# Mutations in a minibinder against toxin MazF

The target was toxin MazF from Lactobacillaceae.

Target sequence: MVEKTLIIEQGKIYWIDAEPHAGREEGGHSPRSGNIRRPVLVISNNRYNVGGMALVFPITSIKKMSRYLLPLKLKKPLQIILTQILGYDMVARRAKPSGFSVTSEQLDYLKQIVVHSV

Starting binder sequence: DPLLEKLMSLVKNKASNKEVTEAARAFIEKKLKEGVSQKDANKEIRKEQVKVYNELINAKYPPPDDGKLFEGDPAAKQFYKLFLSN

This is the structural model for those sequences.
């Protein structure tokens, strides 16, 4: 059976493994280690992403009002954490598409956050 | 591989997100059908991508000669060499 192809695309939201687990690195099952899946927004362009690496903004369900959070139009009130850009190997973190993307206006805004942060 | 060569040409020439995605999908789907894992297919891409980026970086930001940019600082010169090496 052919595996479903993973393509990392700018503006799309993916579920990823948020933390390496000691049990997983050692191959063991650990009830306390738990695999944490977290949503992230890919801000890097597809030319950057083709090798499986991406620059991302993490997404949180924390209910805070802040200029550092960008709300998403989803079933749950999820927010992009504007101050925490990260670099991830999306293949190694078993990224799975969420089916959601930010709007083109939100993407442009997020790009400006990156520009003014470097 | 002709699909990988096409993908790298698109990366080098700053092609659109759509064109790059279509070419990347074509290459990866071919590798998956051949029994190569997604991880190994992306590793092949990453190796070639690094070569393209190194070529583009060196063409635009050539390494300083004799450490002019880092004159008098051997640690800075070593860093620049490592950062910009092919």
């Amino acid at each position: 059976m052919v595996e479903k192809t993973l393509i990392i695309e700018q503006g799309k939201i993916y579920w990823i493994d948020a933390e390496p687990h000691a049990g997983r690195e050692e191959g063991g099952h650990s009830p306390r280690s738990g695999n944490i899946r977290r949503p992230v927004l890919v801000i890097s362009n597809n030319r950057y992403n083709v090798g499986g690496m991406a620059l991302v903004f993490p997404i949180t369900s924390i209910k805070k009002m802040s200029r550092y959070l960008l709300p998403l139009k989803l079933k749950k009130p999820l927010q992009i954490i504007l101050t925490q850009i990260l670099g991830y190997d999306m293949v190694a973190r078993r990224a799975k598409p969420s089916g959601f993307s930010v709007t083109s206006e939100q993407l442009d805004y997020l790009k400006q956050i990156v520009v003014h942060s470097v | 591989d002709p699909l990988l060569e096409k993908l790298m040409s698109l990366v080098k020439n700053k092609a659109s997100n759509k064109e790059v995605t279509e070419a990347a999908r074509a290459f990866i789907e071919k590798k998956l059908k051949e029994g190569v894992s997604q991880k190994d297919a992306n590793k092949e891409i990453r190796k070639e991508q690094v070569k393209v980026y190194n070529e583009l970086i060196n063409a635009k930001y050539p390494p300083p000669d004799d450490g002019k940019l880092f004159e008098g600082d051997p640690a800075a010169k070593q860093f620049y060499k490592l950062f910009l090496s092919n």

All structures and binding outcomes here were computed predictions, not experimental measurements.

## Round 1: Gly15, Ala21, Lys32

Glycine in place of Ala15, alanine in place of Thr21 and lysine in place of Leu32 made a better predicted binder than the starting design. On binder helix 2, Lys32 replaced leucine's packing with hydrogen bonds to target Thr5 and the Glu3 backbone, possibly outweighing position 21's lost contacts with target Ile7 and Asn46. All three mutations entered the baseline, the best design so far.

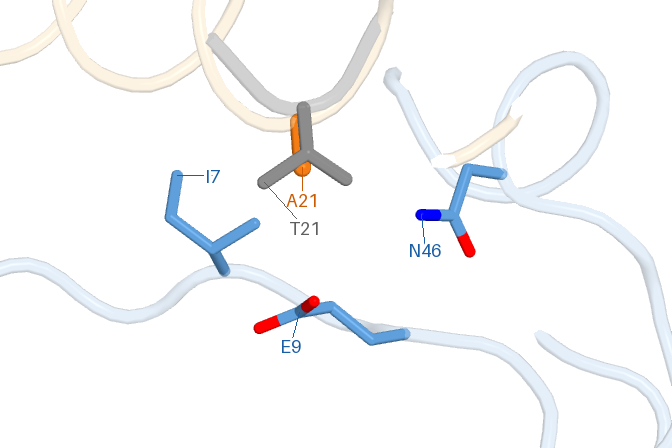
Alanine (orange) in place of Thr21 (gray), with target Ile7, Glu9 and Asn46 (blue). Dashes in these pictures mark polar contacts in a single prediction; the text follows the consensus of the predictions, so the two can differ.

## Round 2: Gln15, Arg21, Leu25, His32

With glutamine in place of Gly15, arginine in place of Ala21, leucine in place of Arg25 and histidine in place of Lys32, predicted binding was reduced. Binder Arg21 formed a salt bridge with target Glu9 but approached the like-charged target Lys12. Repulsion may have contributed, as may position 32's lost hydrogen bond to target Glu3.

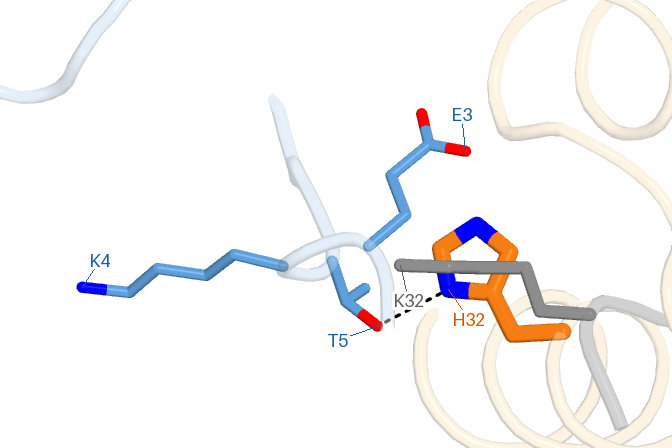
Histidine in place of Lys32, with target Glu3 and Thr5.

## Round 3: Phe11, Lys15, Glu45

Modelling suggested that phenylalanine in place of Val11, lysine in place of Gly15 and glutamate in place of Ile45 greatly loosened binding. No reliable complex emerged. Binder Val11 and Ile45 had both rested against target Val50, a nonpolar contact perhaps intolerant of bulk or charge.

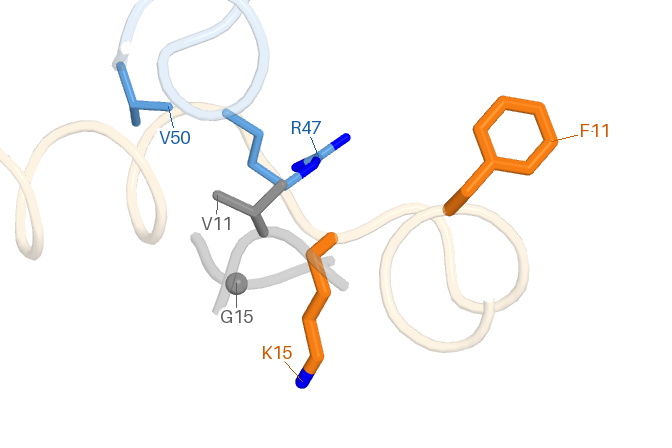
Phenylalanine in place of Val11 and lysine in place of Gly15, overlaid on the earlier pose with target Arg47 and Val50.

## Round 4: Gln21, Asp29, His42

Glutamine in place of Ala21, aspartate in place of Glu29 and histidine in place of Asn42 destabilized the modelled complex. On binder helix 3, position 42 switched its hydrogen bond from the target's Val50 backbone to that of Leu6. Contacts gained elsewhere did not compensate, hinting that the original bond mattered.

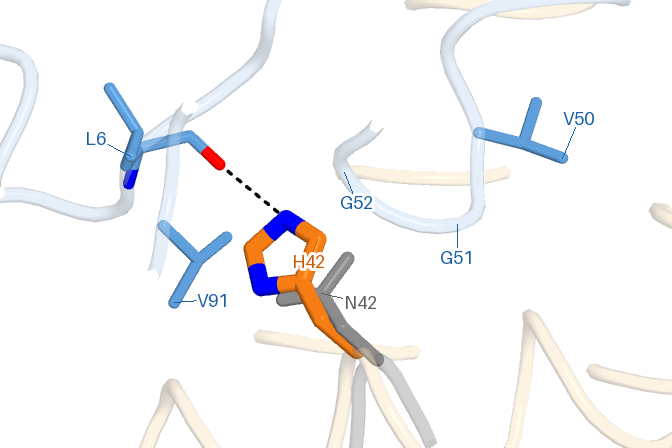
Histidine in place of Asn42, with target Leu6, Val50 and Val91.

## Round 5: Gln10, Met39, Trp53

Glutamine in place of Leu10, methionine in place of Lys39 and tryptophan in place of Tyr53 made an equivalent predicted binder, so the baseline stood. Previously marginal positions gained packing, Met39 against target Val91 and Ala92 and Trp53 against target Tyr48. Separation of binder Val11 from target Val50 may have offset this.

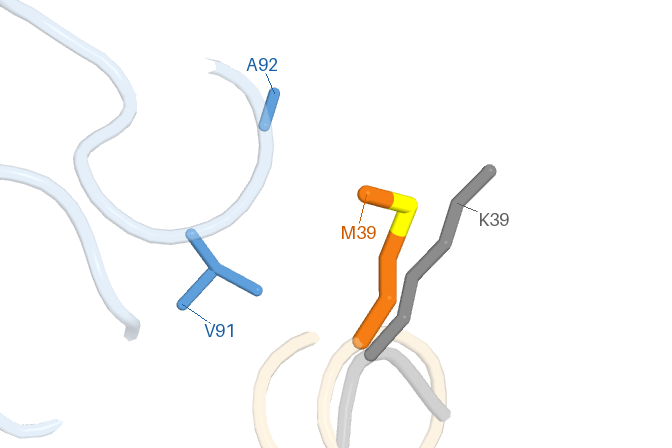
Methionine in place of Lys39, with target Val91 and Ala92.

## Round 6: Tyr17, Tyr25, Met38

With tyrosine in place of both Asn17 and Arg25, and methionine in place of Gln38, predicted binding fell sharply. The binder could not be placed reliably. Its Asn17 had hydrogen-bonded to target Gln10 and Asn46, and its Gln38 to the target Leu6 backbone, a role methionine cannot fill.

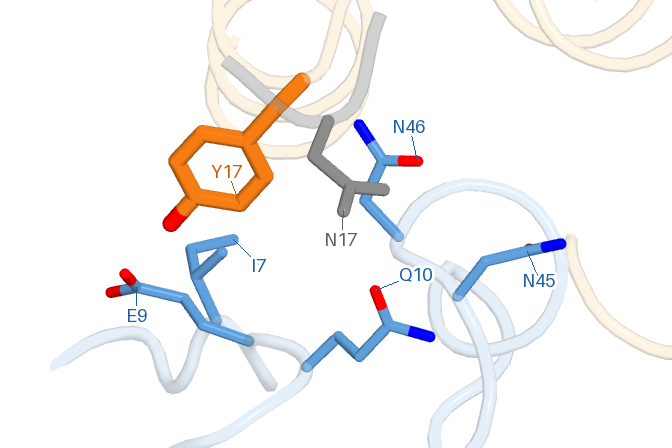
Tyrosine in place of Asn17, with target Gln10 and Asn46.

## Round 7: Phe25, Thr32, Ser46, Glu49

Modelling indicated much looser binding with phenylalanine in place of Arg25, threonine in place of Lys32, serine in place of Arg46 and glutamate in place of Gln49. Placement was uncertain. Binder Arg46 had hydrogen-bonded to the target backbone at Gly51, and Gln49 at target Arg47 and Tyr48. Serine was perhaps too short, and glutamate lacks glutamine's hydrogen-bond donor.

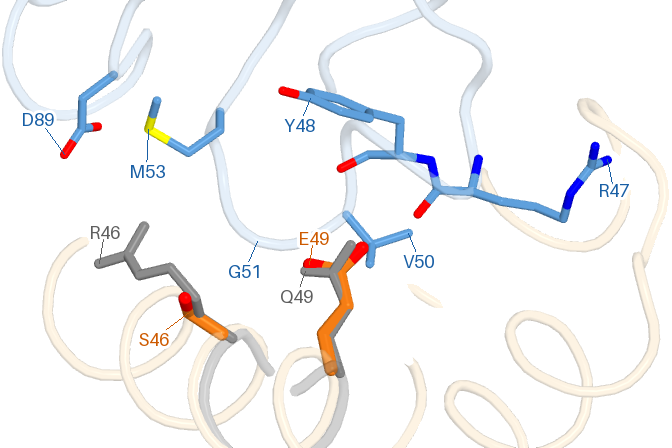
Glutamate in place of Gln49 and serine in place of Arg46, with target Arg47, Tyr48 and Gly51.

## Round 8: Ile38, Arg42

Isoleucine in place of Gln38 and arginine in place of Asn42 severely destabilized the predicted complex, leaving no dependable arrangement. Both original amides had bonded to the target backbone, which probably suited neither a nonpolar side chain nor a long, charged one.

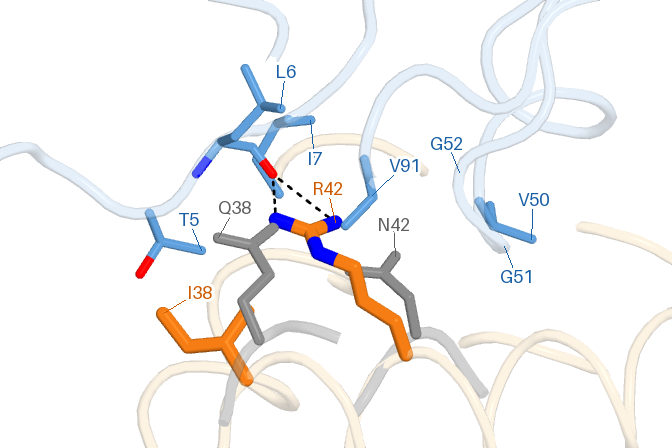
Arginine in place of Asn42 and isoleucine in place of Gln38, with target Leu6 and Val50.

## Round 9: Val7, His17, Glu24, Ser32

Valine in place of Leu7, histidine in place of Asn17, glutamate in place of Ala24 and serine in place of Lys32 made a far poorer predicted binder. Its position was unresolved. Hydrogen bonds from binder positions 17 and 32 were at risk, and Glu24 may have forced charge beside target Ile7.

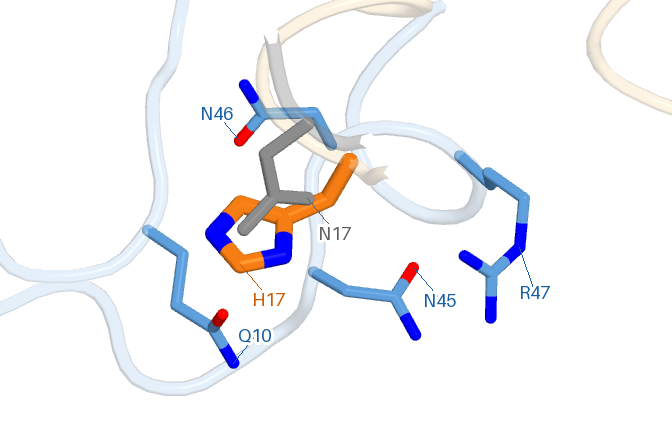
Histidine in place of Asn17, overlaid on the earlier pose with target Gln10 and Asn46.

## Round 10: Lys25, Ile38, Arg42

With lysine in place of Arg25, isoleucine in place of Gln38 and arginine in place of Asn42, predicted binding was greatly reduced. No trustworthy complex formed: the conservative change at binder position 25, formerly against target Ile7, did not rescue the round 8 pair.

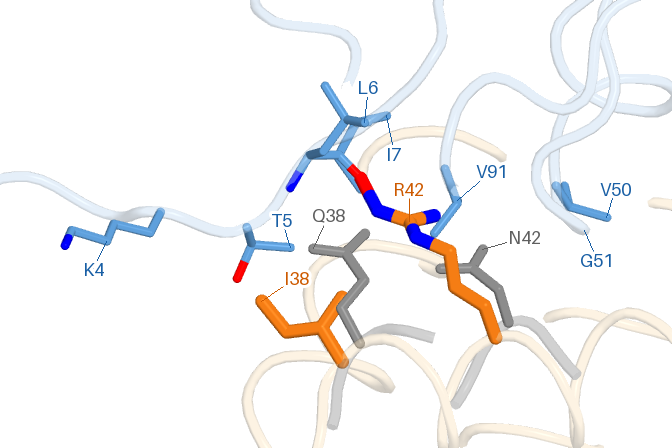
Arginine in place of Asn42 and isoleucine in place of Gln38, with target Leu6, Gly51 and Val91.

## Round 11: Glu65, Lys71, Lys75, Ile83

Modelling suggested that glutamate in place of Asp65, lysine in place of both Glu71 and Ala75, and isoleucine in place of Phe83 tightened binding. The binder shifted and engaged its helix 4. Whereas Phe83 had made no lasting contact, Ile83 nestled against target Tyr48 and Leu55 and bonded through its backbone to target Asn45. The other mutated residues made little or no contact, making Ile83 a plausible but unproven cause. All four joined the baseline.

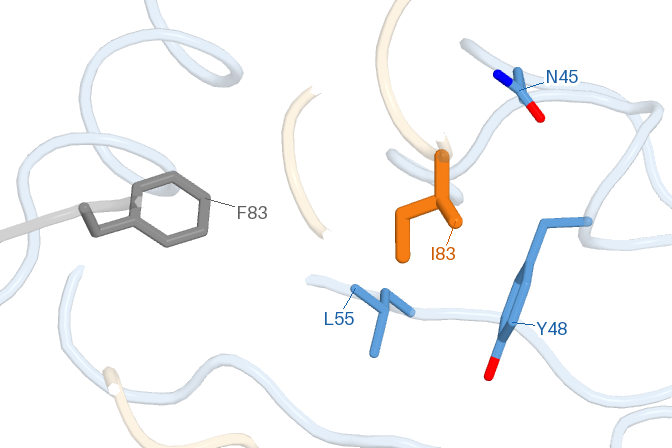
Isoleucine in place of Phe83, with the old binder overlaid on the new pose beside target Asn45, Tyr48 and Leu55.

## Round 12: Met11, Glu24, Arg69

Methionine in place of Val11, glutamate in place of Ala24 and arginine in place of Leu69 strongly destabilized the computed complex, leaving its geometry uncertain. Binder Ala24 had touched target Val50, and loop residue Leu69 target Gln84 and Leu86. Charge probably suited these largely nonpolar contacts poorly.

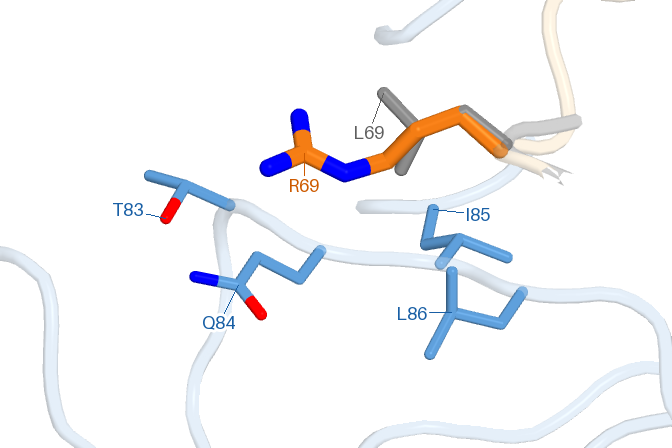
Arginine in place of Leu69, with target Gln84 and Leu86.

## Round 13: Phe38, Trp53, His69, Ala79

Phenylalanine in place of Gln38, tryptophan in place of Tyr53, histidine in place of Leu69 and alanine in place of Phe79 made a much poorer predicted binder. The binder moved and its position 69 disengaged. The new aromatics at 38 and 53 still touched target Leu6 and Tyr48, respectively, but packing apparently could not replace the lost hydrogen bonds to their backbones.

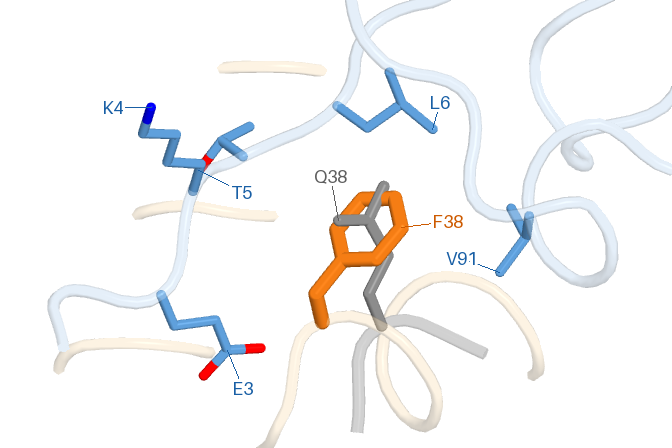
Phenylalanine in place of Gln38, with target Leu6 and Val91.

## Round 14: Asp53, Ser84

With aspartate in place of Tyr53 and serine in place of Leu84, predicted binding was reduced. Binder Tyr53 had lain against target Tyr48, and Leu84 against target Ile43 and Val114. The binder shifted and neither small polar replacement held contact, suggesting a need for hydrophobic bulk.

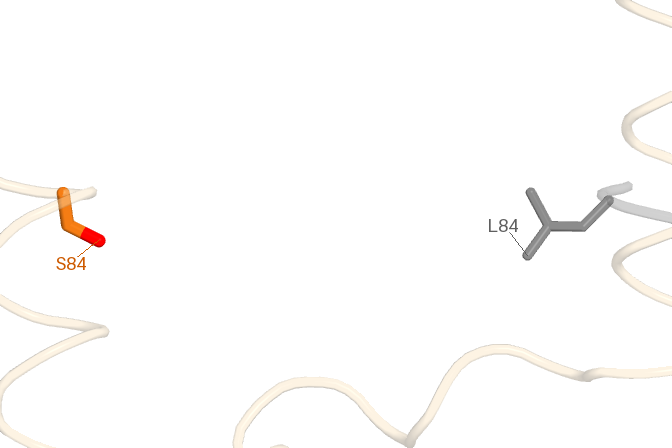
Serine in place of Leu84, with the old binder overlaid on the new pose and no target residue nearby.

## Round 15: Tyr17, Ser29

Modelling suggested that tyrosine in place of Asn17 and serine in place of Glu29 barely changed binding, and neither was kept. Binder Tyr17 lost asparagine's hydrogen bonds but still touched target Asn46, while Ser29 released target Thr5. New packing elsewhere, against target Val50, Val91 and Ala92, may have compensated.

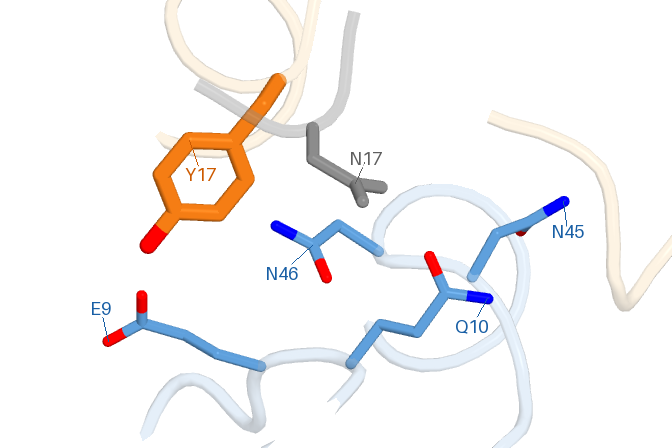
Tyrosine in place of Asn17, with target Gln10 and Asn46.

## Round 16: Leu39, Val83, Thr84, Asp85

Leucine in place of Lys39, valine in place of Ile83, threonine in place of Leu84 and aspartate in place of Ser85 destabilized the predicted complex. Binder Leu39 gained packing against target Val91 and Ala92, but the binder shifted and its residues 83–85 detached. Smaller side chains at 83 and 84 perhaps no longer held that backbone against the target.

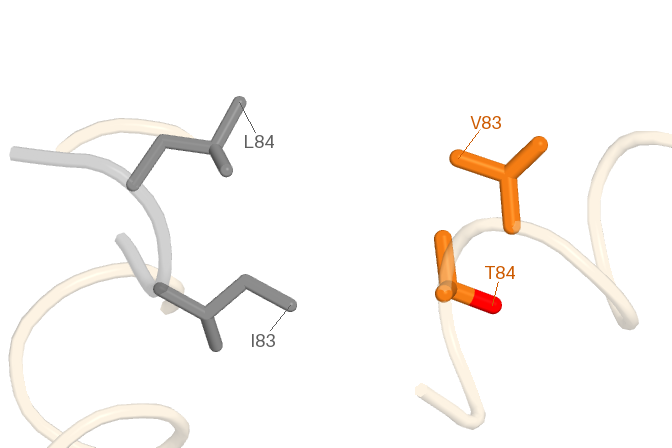
Threonine in place of Leu84 and valine in place of Ile83, with the old binder overlaid on the new pose and no target residue nearby.

## Round 17: Ala15, Gln32, Ala75, Phe83

Alanine in place of both Gly15 and Lys75, glutamine in place of Lys32 and phenylalanine in place of Ile83 made a far poorer predicted binder. In the shifted complex, binder position 32 lost its hydrogen bond to target Glu3. Binder Phe83 again lacked stable contact, supporting a preference for isoleucine.

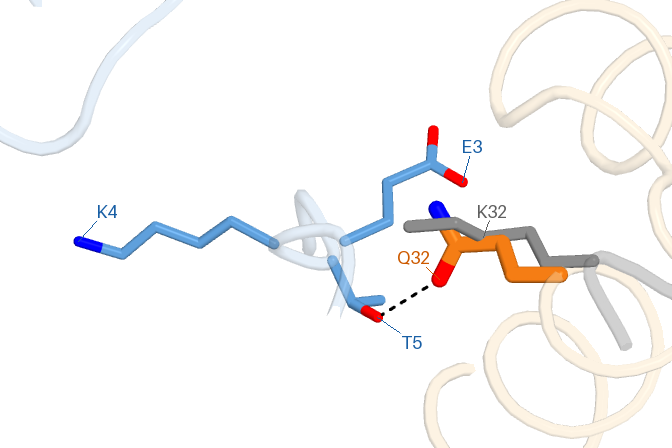
Glutamine in place of Lys32, with target Glu3 and Thr5.

## Round 18: Ile62, Asp82

With isoleucine in place of Pro62 and aspartate in place of Leu82, predicted binding was enhanced, and both were kept. The binder backbone at 82 retained its hydrogen bond to target Asn45 and also reached target Arg47, whose positive charge may favor a nearby aspartate. Binder loop position 62 remained without steady contact, leaving any contribution unexplained.

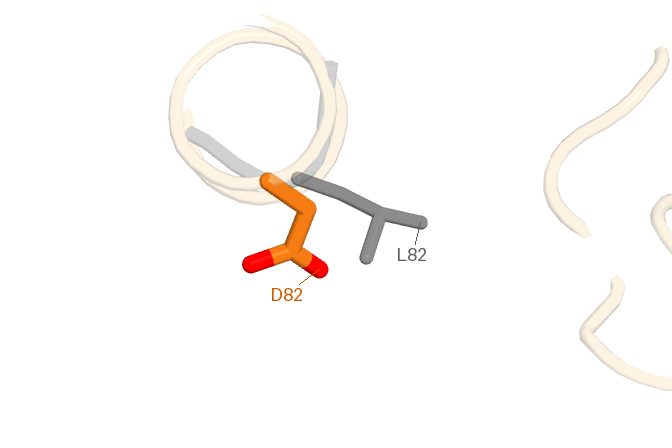
Aspartate in place of Leu82, with no target residue close enough to draw.

## The final design and the target's preferences

The best design combined rounds 1, 11 and 18 and was predicted to bind far better than the start.

Final binder sequence: DPLLEKLMSLVKNKGSNKEVAEAARAFIEKKKKEGVSQKDANKEIRKEQVKVYNELINAKYIPPEDGKLFKGDPKAKQFYKDILSN

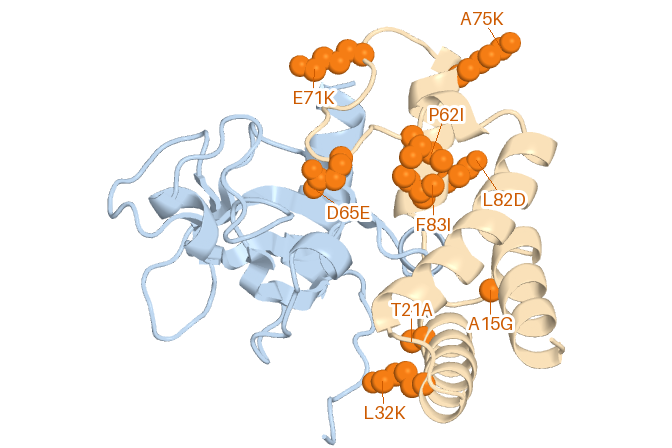
The final complex, with the target pale blue, the binder pale orange and side chains changed from the start as orange spheres.

Because mutations always came in groups, individual preferences remained inferences. The predictions favored binder side chains that donate hydrogen bonds to the target backbone: lysine at 32 and the amides Gln38, Asn42 and Gln49. They also favored nonpolar contact from binder Ile45 and Leu69, and tyrosine at 53 against target Tyr48. On binder helix 4, they favored aspartate at 82, followed by aliphatic Ile83 against target Tyr48 and Leu84 against target Ile43 and Val114. They disfavored variants with charge at binder positions 24, 45 or 69, nonpolar residues at 38, larger residues at 42, phenylalanine at 83, or smaller side chains at 83 and 84.